The target is a GIY-YIG nuclease family protein from Bacillaceae.

Target sequence: MDKQQLKRDYKQTHTLMGVYTITNLVNSKMYVGSSMDLAKIINRHQFELKFKTHFNKDLQKEWDLYGKDNFSFQILEKIKPEEEIVLDYNDLNKYTNRIRDLEEKWHEALRADDKYVVKI

Starting minibinder sequence: EELEEIDEDLEELLDFILEYAEEGKKVEVLVDKEGNVHIIITNPDGSKMYMVYELNEEQRKNPLKNGKKIKKRIQRRAKENGYEIEESYPKLLQ

Backbone model:
């Protein structure tokens, strides 16, 4: 396995796009979102909740009240780039639209399944 | 990792301050009279995010010195990465 193959595999593993949820395990409320970098956005949510600066004030209140151990972060669906390294910014715009559409699909599907889900 | 104990919360805060700066947000810092370090982040639409790094028990033994030291560390970390972080004035806390 050549070094360029290893680099490509490594970047694909660390740059996963898709749809995620944050679920309050006490009241079953779900917050759905999407990101071009799932690991980065999940870490940012945890940081902002820890430092009490999260923009979603309902989630912030619940986090402060129930504590981090009562929340579950789950990835609902992943999208990997068709090529391992995107060299053209126009390709990134293509994926932005795809993850937005996927988020709406999951939001609708969860509500159709009677889940208490809101957009983050 | 220095010989002195590194506060993991401070290192995490420094990393995210750089992320905000890379996104084009304005970052300002202020040390209050108790030595706590306030960070104010202004989004492009003008809305603000507020964070406080509170001193631990050891740091509170010399609160203004340690608060200023943390502020300088934030400013230096940003400058090393090409960003300037200004000291906030009291009106941002009103």
């Amino acid at each position: 396995m050549d070094k360029q193959q290893l680099k490509r595999d490594y970047k694909q593993t660390h740059t996963l796009m898709g749809v995620y949820t944050i679920t309050n395990l006490v009241n079953s409320k779900m917050y759905v979102g999407s990101s071009m970098d799932l690991a980065k956005i999940i870490n940012r949510h945890q940081f902002e909740l820890k430092f009490k600066t999260h923009f979603n004030k309902d989630l912030q209140k619940e986090w402060d009240l129930y504590g981090k151990d009562n929340f579950s972060f789950q990835i609902l669906e992943k999208i990997k780039p068709e090529e391992e390294i995107v060299l053209d910014y126009n390709d990134l715009n293509k994926y932005t639209n795809r993850i937005r559409d996927l988020e709406e699909k999951w939001h609708e599907a969860l509500r159709a399944d009677d889940k208490y889900v809101v957009k983050i | 990792e220095e010989l002195e104990e590194i506060d993991e919360d401070l290192e995490e805060l420094l990393d995210f301050i750089l992320e905000y700066a890379e996104e084009g947000k304005k970052v300002e810092v202020l040390v209050d009279k108790e030595g706590n370090v306030h960070i104010i982040i202004t989004n492009p639409d003008g809305s603000k995010m507020y964070m406080v790094y509170e001193l631990n028990e050891e740091q509170r033994k010399n609160p203004l010195k340690n608060g200023k030291k943390i502020k300088k560390r934030i400013q230096r970390r940003a400058k090393e990465n090409g960003y300037e972080i200004e000291e906030s004035y009291p009106k941002l806390l009103q």

Every structure and binding effect described here is a computational prediction, not a measurement.

## Variant 1

Are the binder substitutions F to G at position 16, V to P at position 37 and S to A at position 88 likely to hurt the interaction?

Prediction: No, they should help, and this becomes the parent sequence. Binder F16 rests against target N43, R44 and F47, whereas G16 only grazes F47. Binder L13 gains target F51, while E12 leaves target F47. Removing bulk may let the first helix settle better, but the other two substitutions, though off the interface, could contribute.

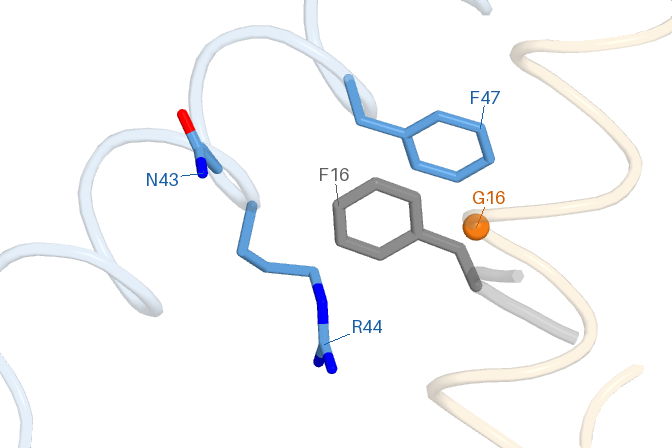
F to G at position 16 beside target N43, R44 and F47, with the old side chain gray, the new orange and target residues blue. These views use one predicted model apiece and draw its polar contacts as dashes; a bond that most other predictions lack is treated as absent in the text.

## Variant 2

Good or bad for predicted binding: E to K at position 23?

Prediction: Very bad, so the parent sequence stays. Binder E23, on the first helix, forms salt bridges with target K40 and R44; lysine makes no lasting contact and is probably repelled. Binder E19 also loses both those partners, and Y20 loses its hydrogen bond to target E48. A new bridge from binder E54 to target K52 does not compensate.

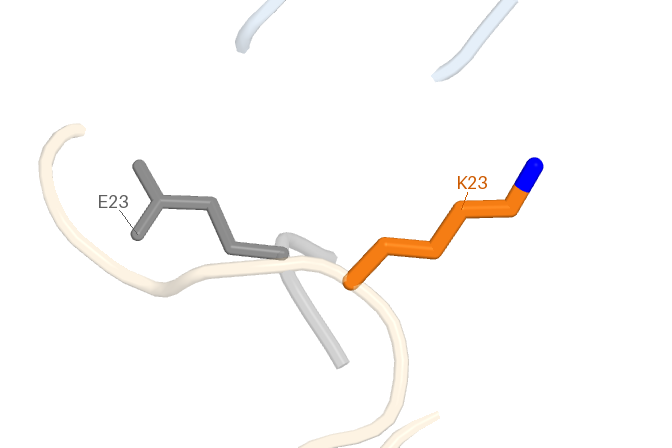
E to K at position 23, with the old binder overlaid on the new pose.

## Variant 3

Is Q to M at position 75 positive, negative or null for predicted affinity?

Prediction: Null, most likely, and it is not kept. Neither side chain engages the target from this site on the binder's third helix.

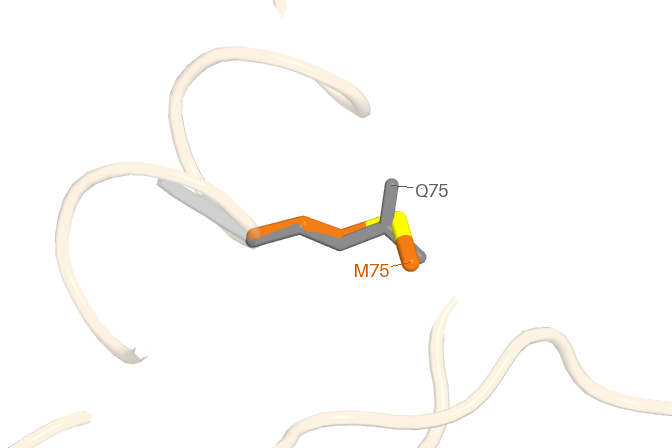
Q to M at position 75, with the old binder overlaid on the new pose.

## Variant 4

Suppose the binder takes E to L at position 12, L to V at position 14 and E to D at position 19. Is that an upgrade?

Prediction: No, more of a wash, so the parent sequence stays. Binder position 12 trades its salt bridge with target K50 for packing against Q46, F47 and K50. The shorter binder D19 loses the bridge to target R44, and position 14 stays off the interface. A gain and a loss may cancel.

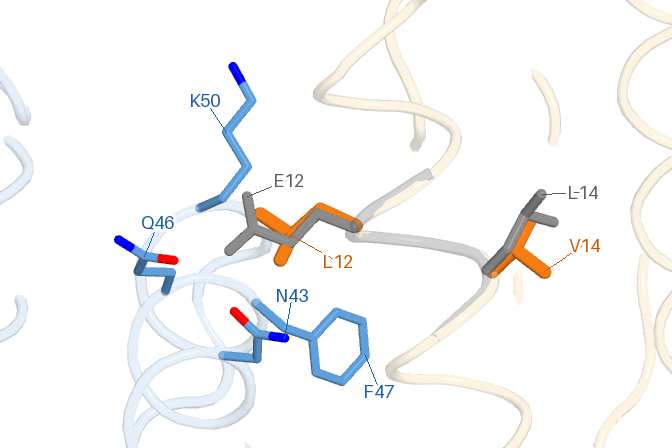
E to L at position 12 and L to V at position 14, with target N43, Q46, F47 and K50, overlaid on the new pose.

## Variant 5

Were the binder to carry E to L at position 12, L to R at position 13 and Y to M at position 20, how would it fare?

Prediction: Likely far worse than the parent sequence, which stays. No reliable pose emerges. Possible causes are placing a charge at binder position 13, beside target F47 and F51, and removing the binder Y20 hydroxyl that bonds to target E48.

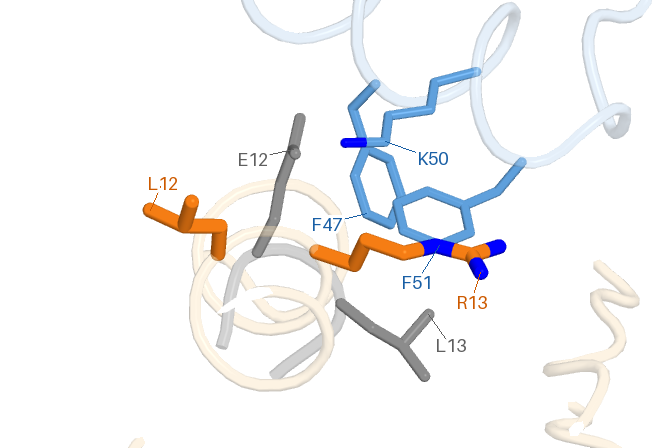
L to R at position 13 and E to L at position 12, overlaid on the parent pose with target F47, K50 and F51.

## Variant 6

Is predicted binding lower or higher after E to N at position 12, E to L at position 19 and E to M at position 23?

Prediction: Much lower, and the variant is dropped. Its placement is uncertain, but it removes three binder carboxylates that pair with target K40, R44 and K50, probably weakening electrostatic attraction.

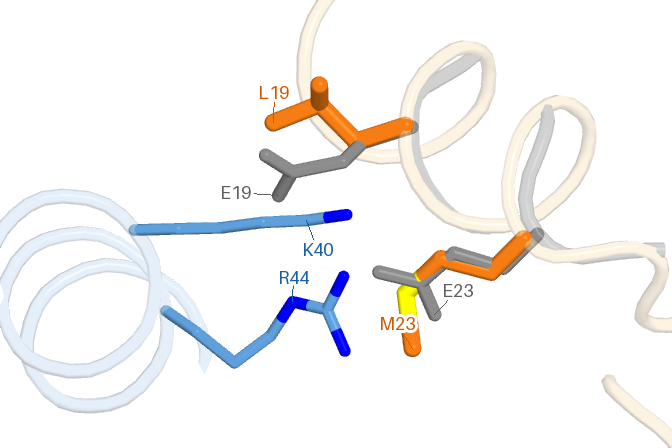
E to L at position 19 and E to M at position 23, overlaid on the parent pose with target K40 and R44.

## Variant 7

Is E to Y at position 23 likely to hurt the interaction?

Prediction: Yes, severely, so the parent sequence stays. The binder cannot be placed reliably. Tyrosine lacks the charge to bridge target K40 and R44, suggesting that losing the acid is costly even without charge reversal.

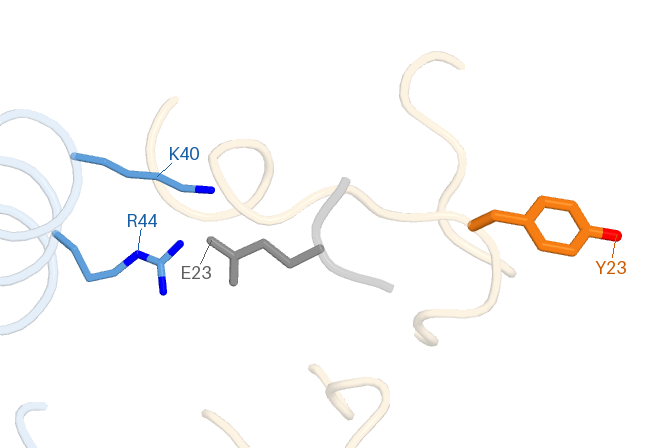
E to Y at position 23, overlaid on the parent pose with target K40 and R44.

## Variant 8

Good or bad for predicted binding: Y to D at position 20?

Prediction: Very bad, and it is not kept. Binder Y20 lies against target R44 and F47 and hydrogen-bonds to E48. No dependable pose emerges, but aspartate lacks the ring and may repel E48.

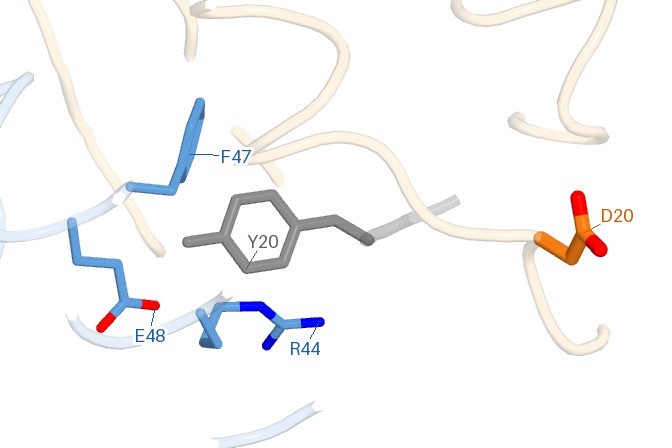
Y to D at position 20, overlaid on the parent pose with target R44, F47 and E48.

## Variant 9

Are D to E at position 9, G to D at position 16 and Y to W at position 20 together positive, negative or null for predicted affinity?

Prediction: Strongly negative, most likely, so the parent sequence stays. With the pose unresolved, the cause is unclear. The substitutions could disturb binder D9's bridge to target K50, put charge beside target F47 or break the bond to target E48.

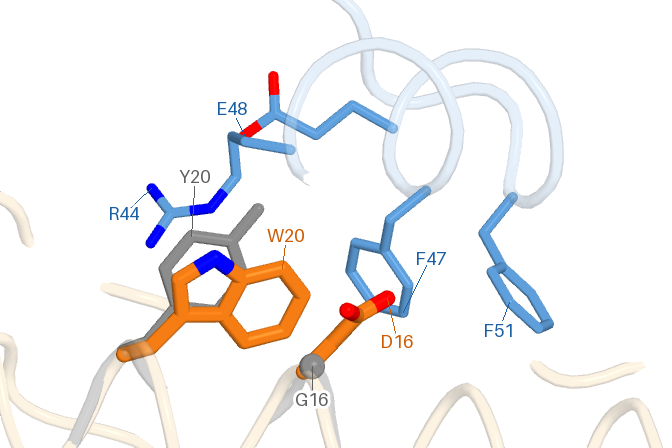
Y to W at position 20 and G to D at position 16, overlaid on the parent pose with target R44, F47, E48 and F51.

## Variant 10

Suppose the only substitution is E to L at position 12. Is that an upgrade?

Prediction: Yes, an upgrade, and the new parent sequence. Binder E12 touches target F51 and bridges K50; leucine instead nestles against Q46, F47 and K50. Binder Y20 and M49 gain contact with target T53, while L13 leaves target F47. Nonpolar packing appears to outweigh this salt bridge, and the companion substitutions in variant 4 probably mask that benefit.

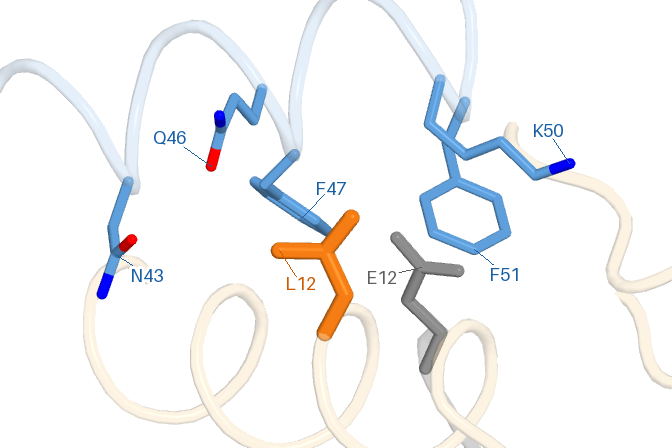
E to L at position 12 with target N43, Q46, F47, K50 and F51.

## Variant 11

Were the binder to carry L to E at position 12, G to F at position 16 and E to M at position 19, how would it fare?

Prediction: Likely far worse than the parent sequence, which stays. Binder E12 and F16 recover their starting contacts, while M19 touches target K40 and R44 without a salt bridge. Binder Y20 and M49 lose target T53. The reversions and the lost charge may all contribute.

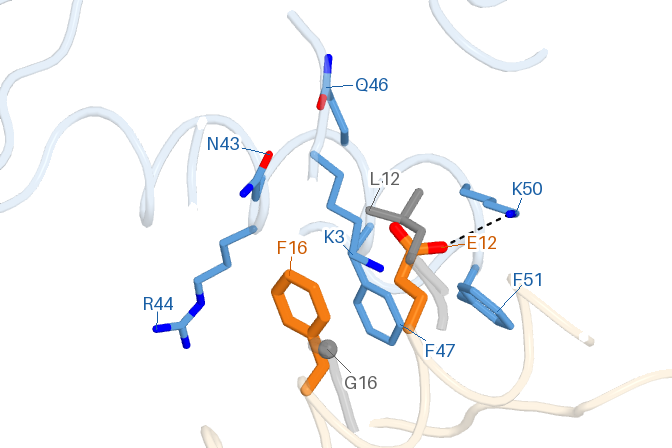
L to E at position 12 and G to F at position 16 with target residues including N43, R44, F47 and K50.

## Variant 12

Is predicted binding lower or higher after L to S at position 12, E to Q at position 19 and Y to D at position 20?

Prediction: Much lower, and the variant is dropped. Its pose is unreliable. Binder D20 is damaging alone and may suffice, though L12's packing surface and E19's charge also disappear.

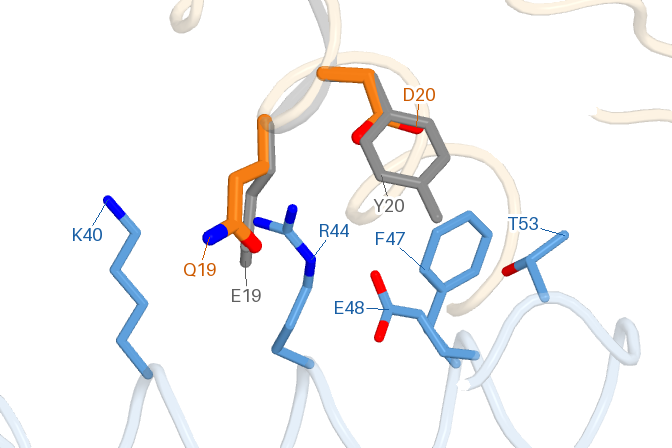
Y to D at position 20 and E to Q at position 19, overlaid on the parent pose with target K40, R44, F47, E48 and T53.

## Variant 13

Are G to E at position 16, Y to D at position 20 and E to G at position 23 likely to hurt the interaction?

Prediction: Yes, badly, so the parent sequence stays. No trustworthy complex emerges. Target R44 loses both binder Y20's ring and E23's charge, and new acids nearby apparently cannot replace them.

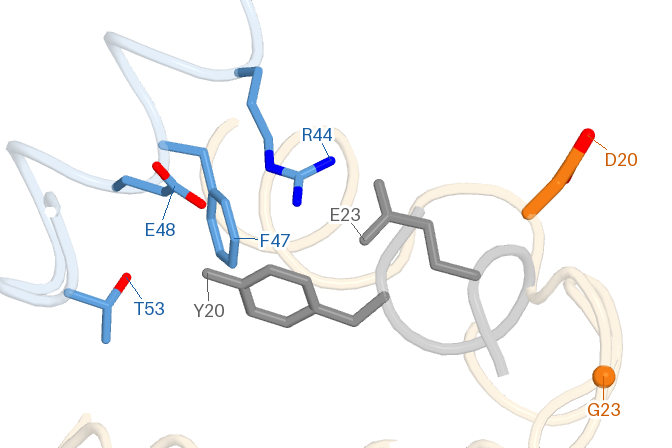
Y to D at position 20 and E to G at position 23, overlaid on the parent pose with target R44, F47, E48 and T53.

## Variant 14

Good or bad for predicted binding: E to L at position 11, I to L at position 17 and E to K at position 58?

Prediction: Good, and this becomes the parent sequence. Binder I17 only brushes target F47, whereas leucine, branching farther from the backbone, packs against it. Binder Y20 loses its bond to target T53. Positions 11 and 58 lie off the interface, so L17 is the plausible contributor, though it is not tested alone.

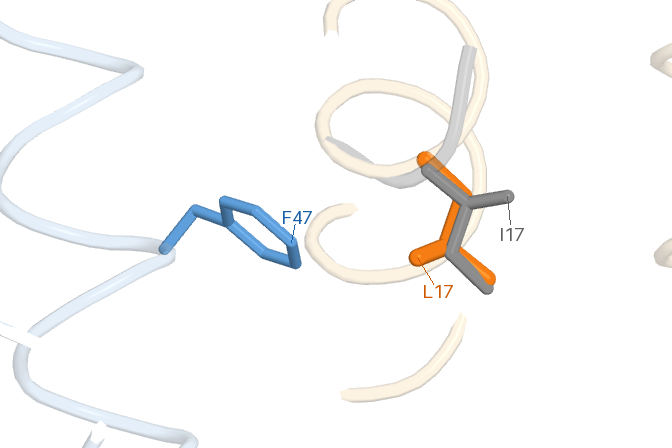
I to L at position 17 with target F47.

## Variant 15

Is E to Q at position 28 positive, negative or null for predicted affinity?

Prediction: Null, most likely, and it is not kept. Neither residue engages the target from the binder's first strand. Binder Y20 regains its bond to target T53 without evident benefit.

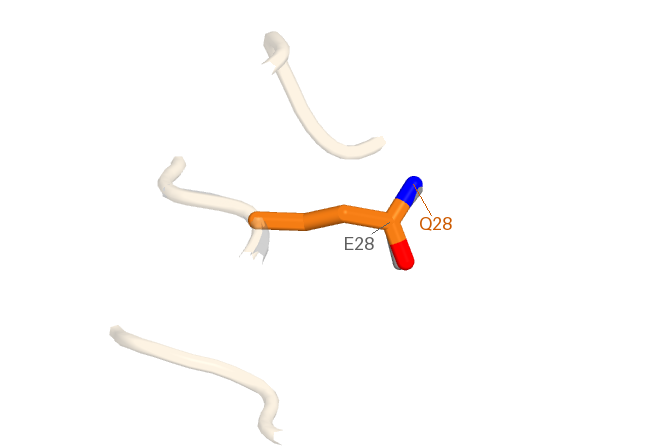
E to Q at position 28, with the old binder overlaid on the new pose.

## Variant 16

Suppose the binder takes Y to W at position 20. Is that an upgrade?

Prediction: No, a large downgrade, so the parent sequence stays. Tryptophan touches target F47 and T53 but loses tyrosine's packing on R44 and hydrogen bond to E48. An aromatic ring alone seems insufficient.

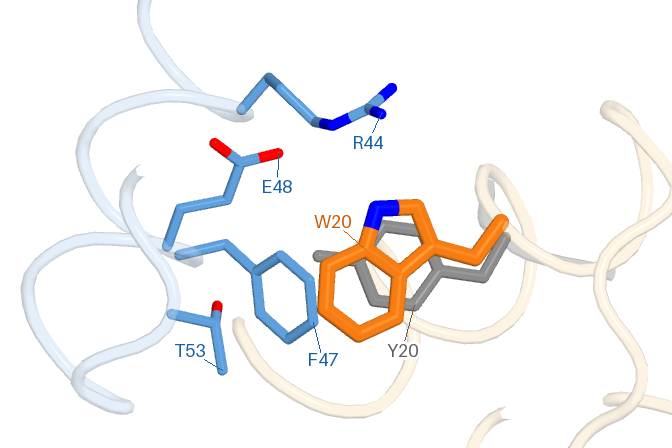
Y to W at position 20 with target R44, F47, E48 and T53.

## Variant 17

Were the binder to carry L to V at position 17, E to Q at position 23 and M to F at position 51, how would it fare?

Prediction: Likely far worse than the parent sequence, which stays. Binder V17 still meets target F47, but Q23 cannot form a salt bridge with target R44, and Y20 loses target E48. On the binder's third strand, the new phenylalanine keeps target F47 and F51 but loses T53. The missing acid is a likely cause, given variants 2 and 7.

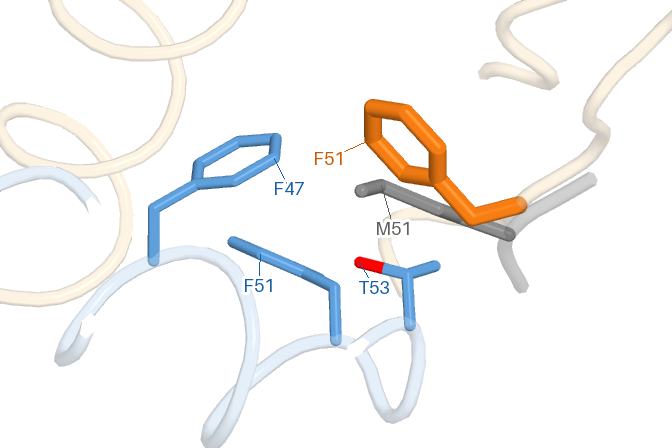
M to F at binder position 51 with target F47, F51 and T53.

## Variant 18

Is predicted binding lower or higher after E to Q at position 19, Y to N at position 50 and M to K at position 51?

Prediction: Much lower, and the variant is dropped. Binder K51 keeps target T53 but loses methionine's packing on target F47 and F51. Binder Q19 trades a salt bridge for hydrogen bonds to target R44 and the K40 backbone, while binder position 50 loses only glancing contacts. Replacing a nonpolar group with a charge beside the aromatic patch may be the main cost.

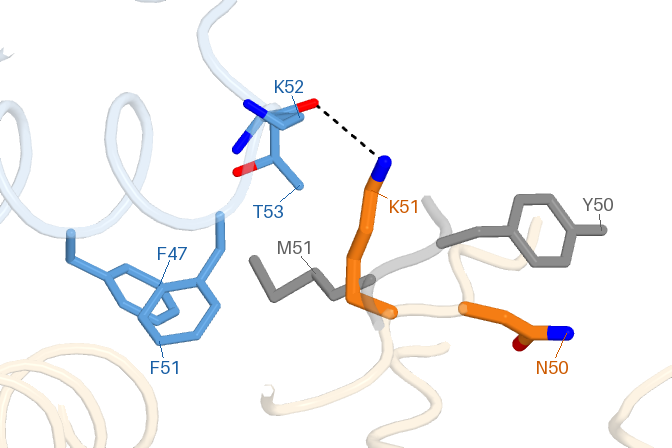
M to K at position 51 and Y to N at position 50 with target F47, F51, K52 and T53.

## What the predictions favor

The best design is variant 14, which also carries the substitutions of variants 1 and 10. It is predicted to be far better than the start, with a confidently modelled interface.

Final sequence: EELEEIDEDLLLLLDGLLEYAEEGKKVEVLVDKEGNPHIIITNPDGSKMYMVYELNEKQRKNPLKNGKKIKKRIQRRAKENGYEIEEAYPKLLQ

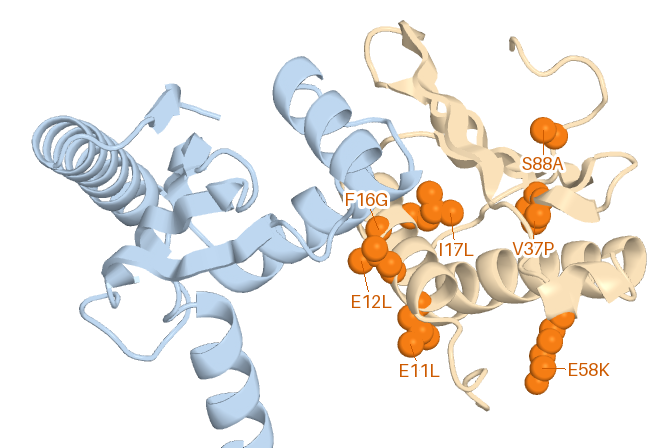
The final complex, with the target pale blue, the binder pale orange and side chains that differ from the start as orange spheres.

The predictions favor nonpolar side chains over target F47 and F51, supplied by binder L12, L13, L17 and M51, with Y53 alongside. Around this patch they favor acids: binder E19 and E23 pair with target R44, D9 with target K50, and E8 with target K68. Binder position 20 favors tyrosine, which combines packing on target R44 and F47 with a hydrogen bond to E48.

Single substitutions support binder L12, Y20 and E23 most directly; the evidence for G16, L17, E19 and M51 comes from combined changes. The predictions argue against replacing Y20, even with tryptophan, or removing the negative charge at position 23. More tentatively, they disfavor bulk at position 16 and charged side chains facing the target's two phenylalanines.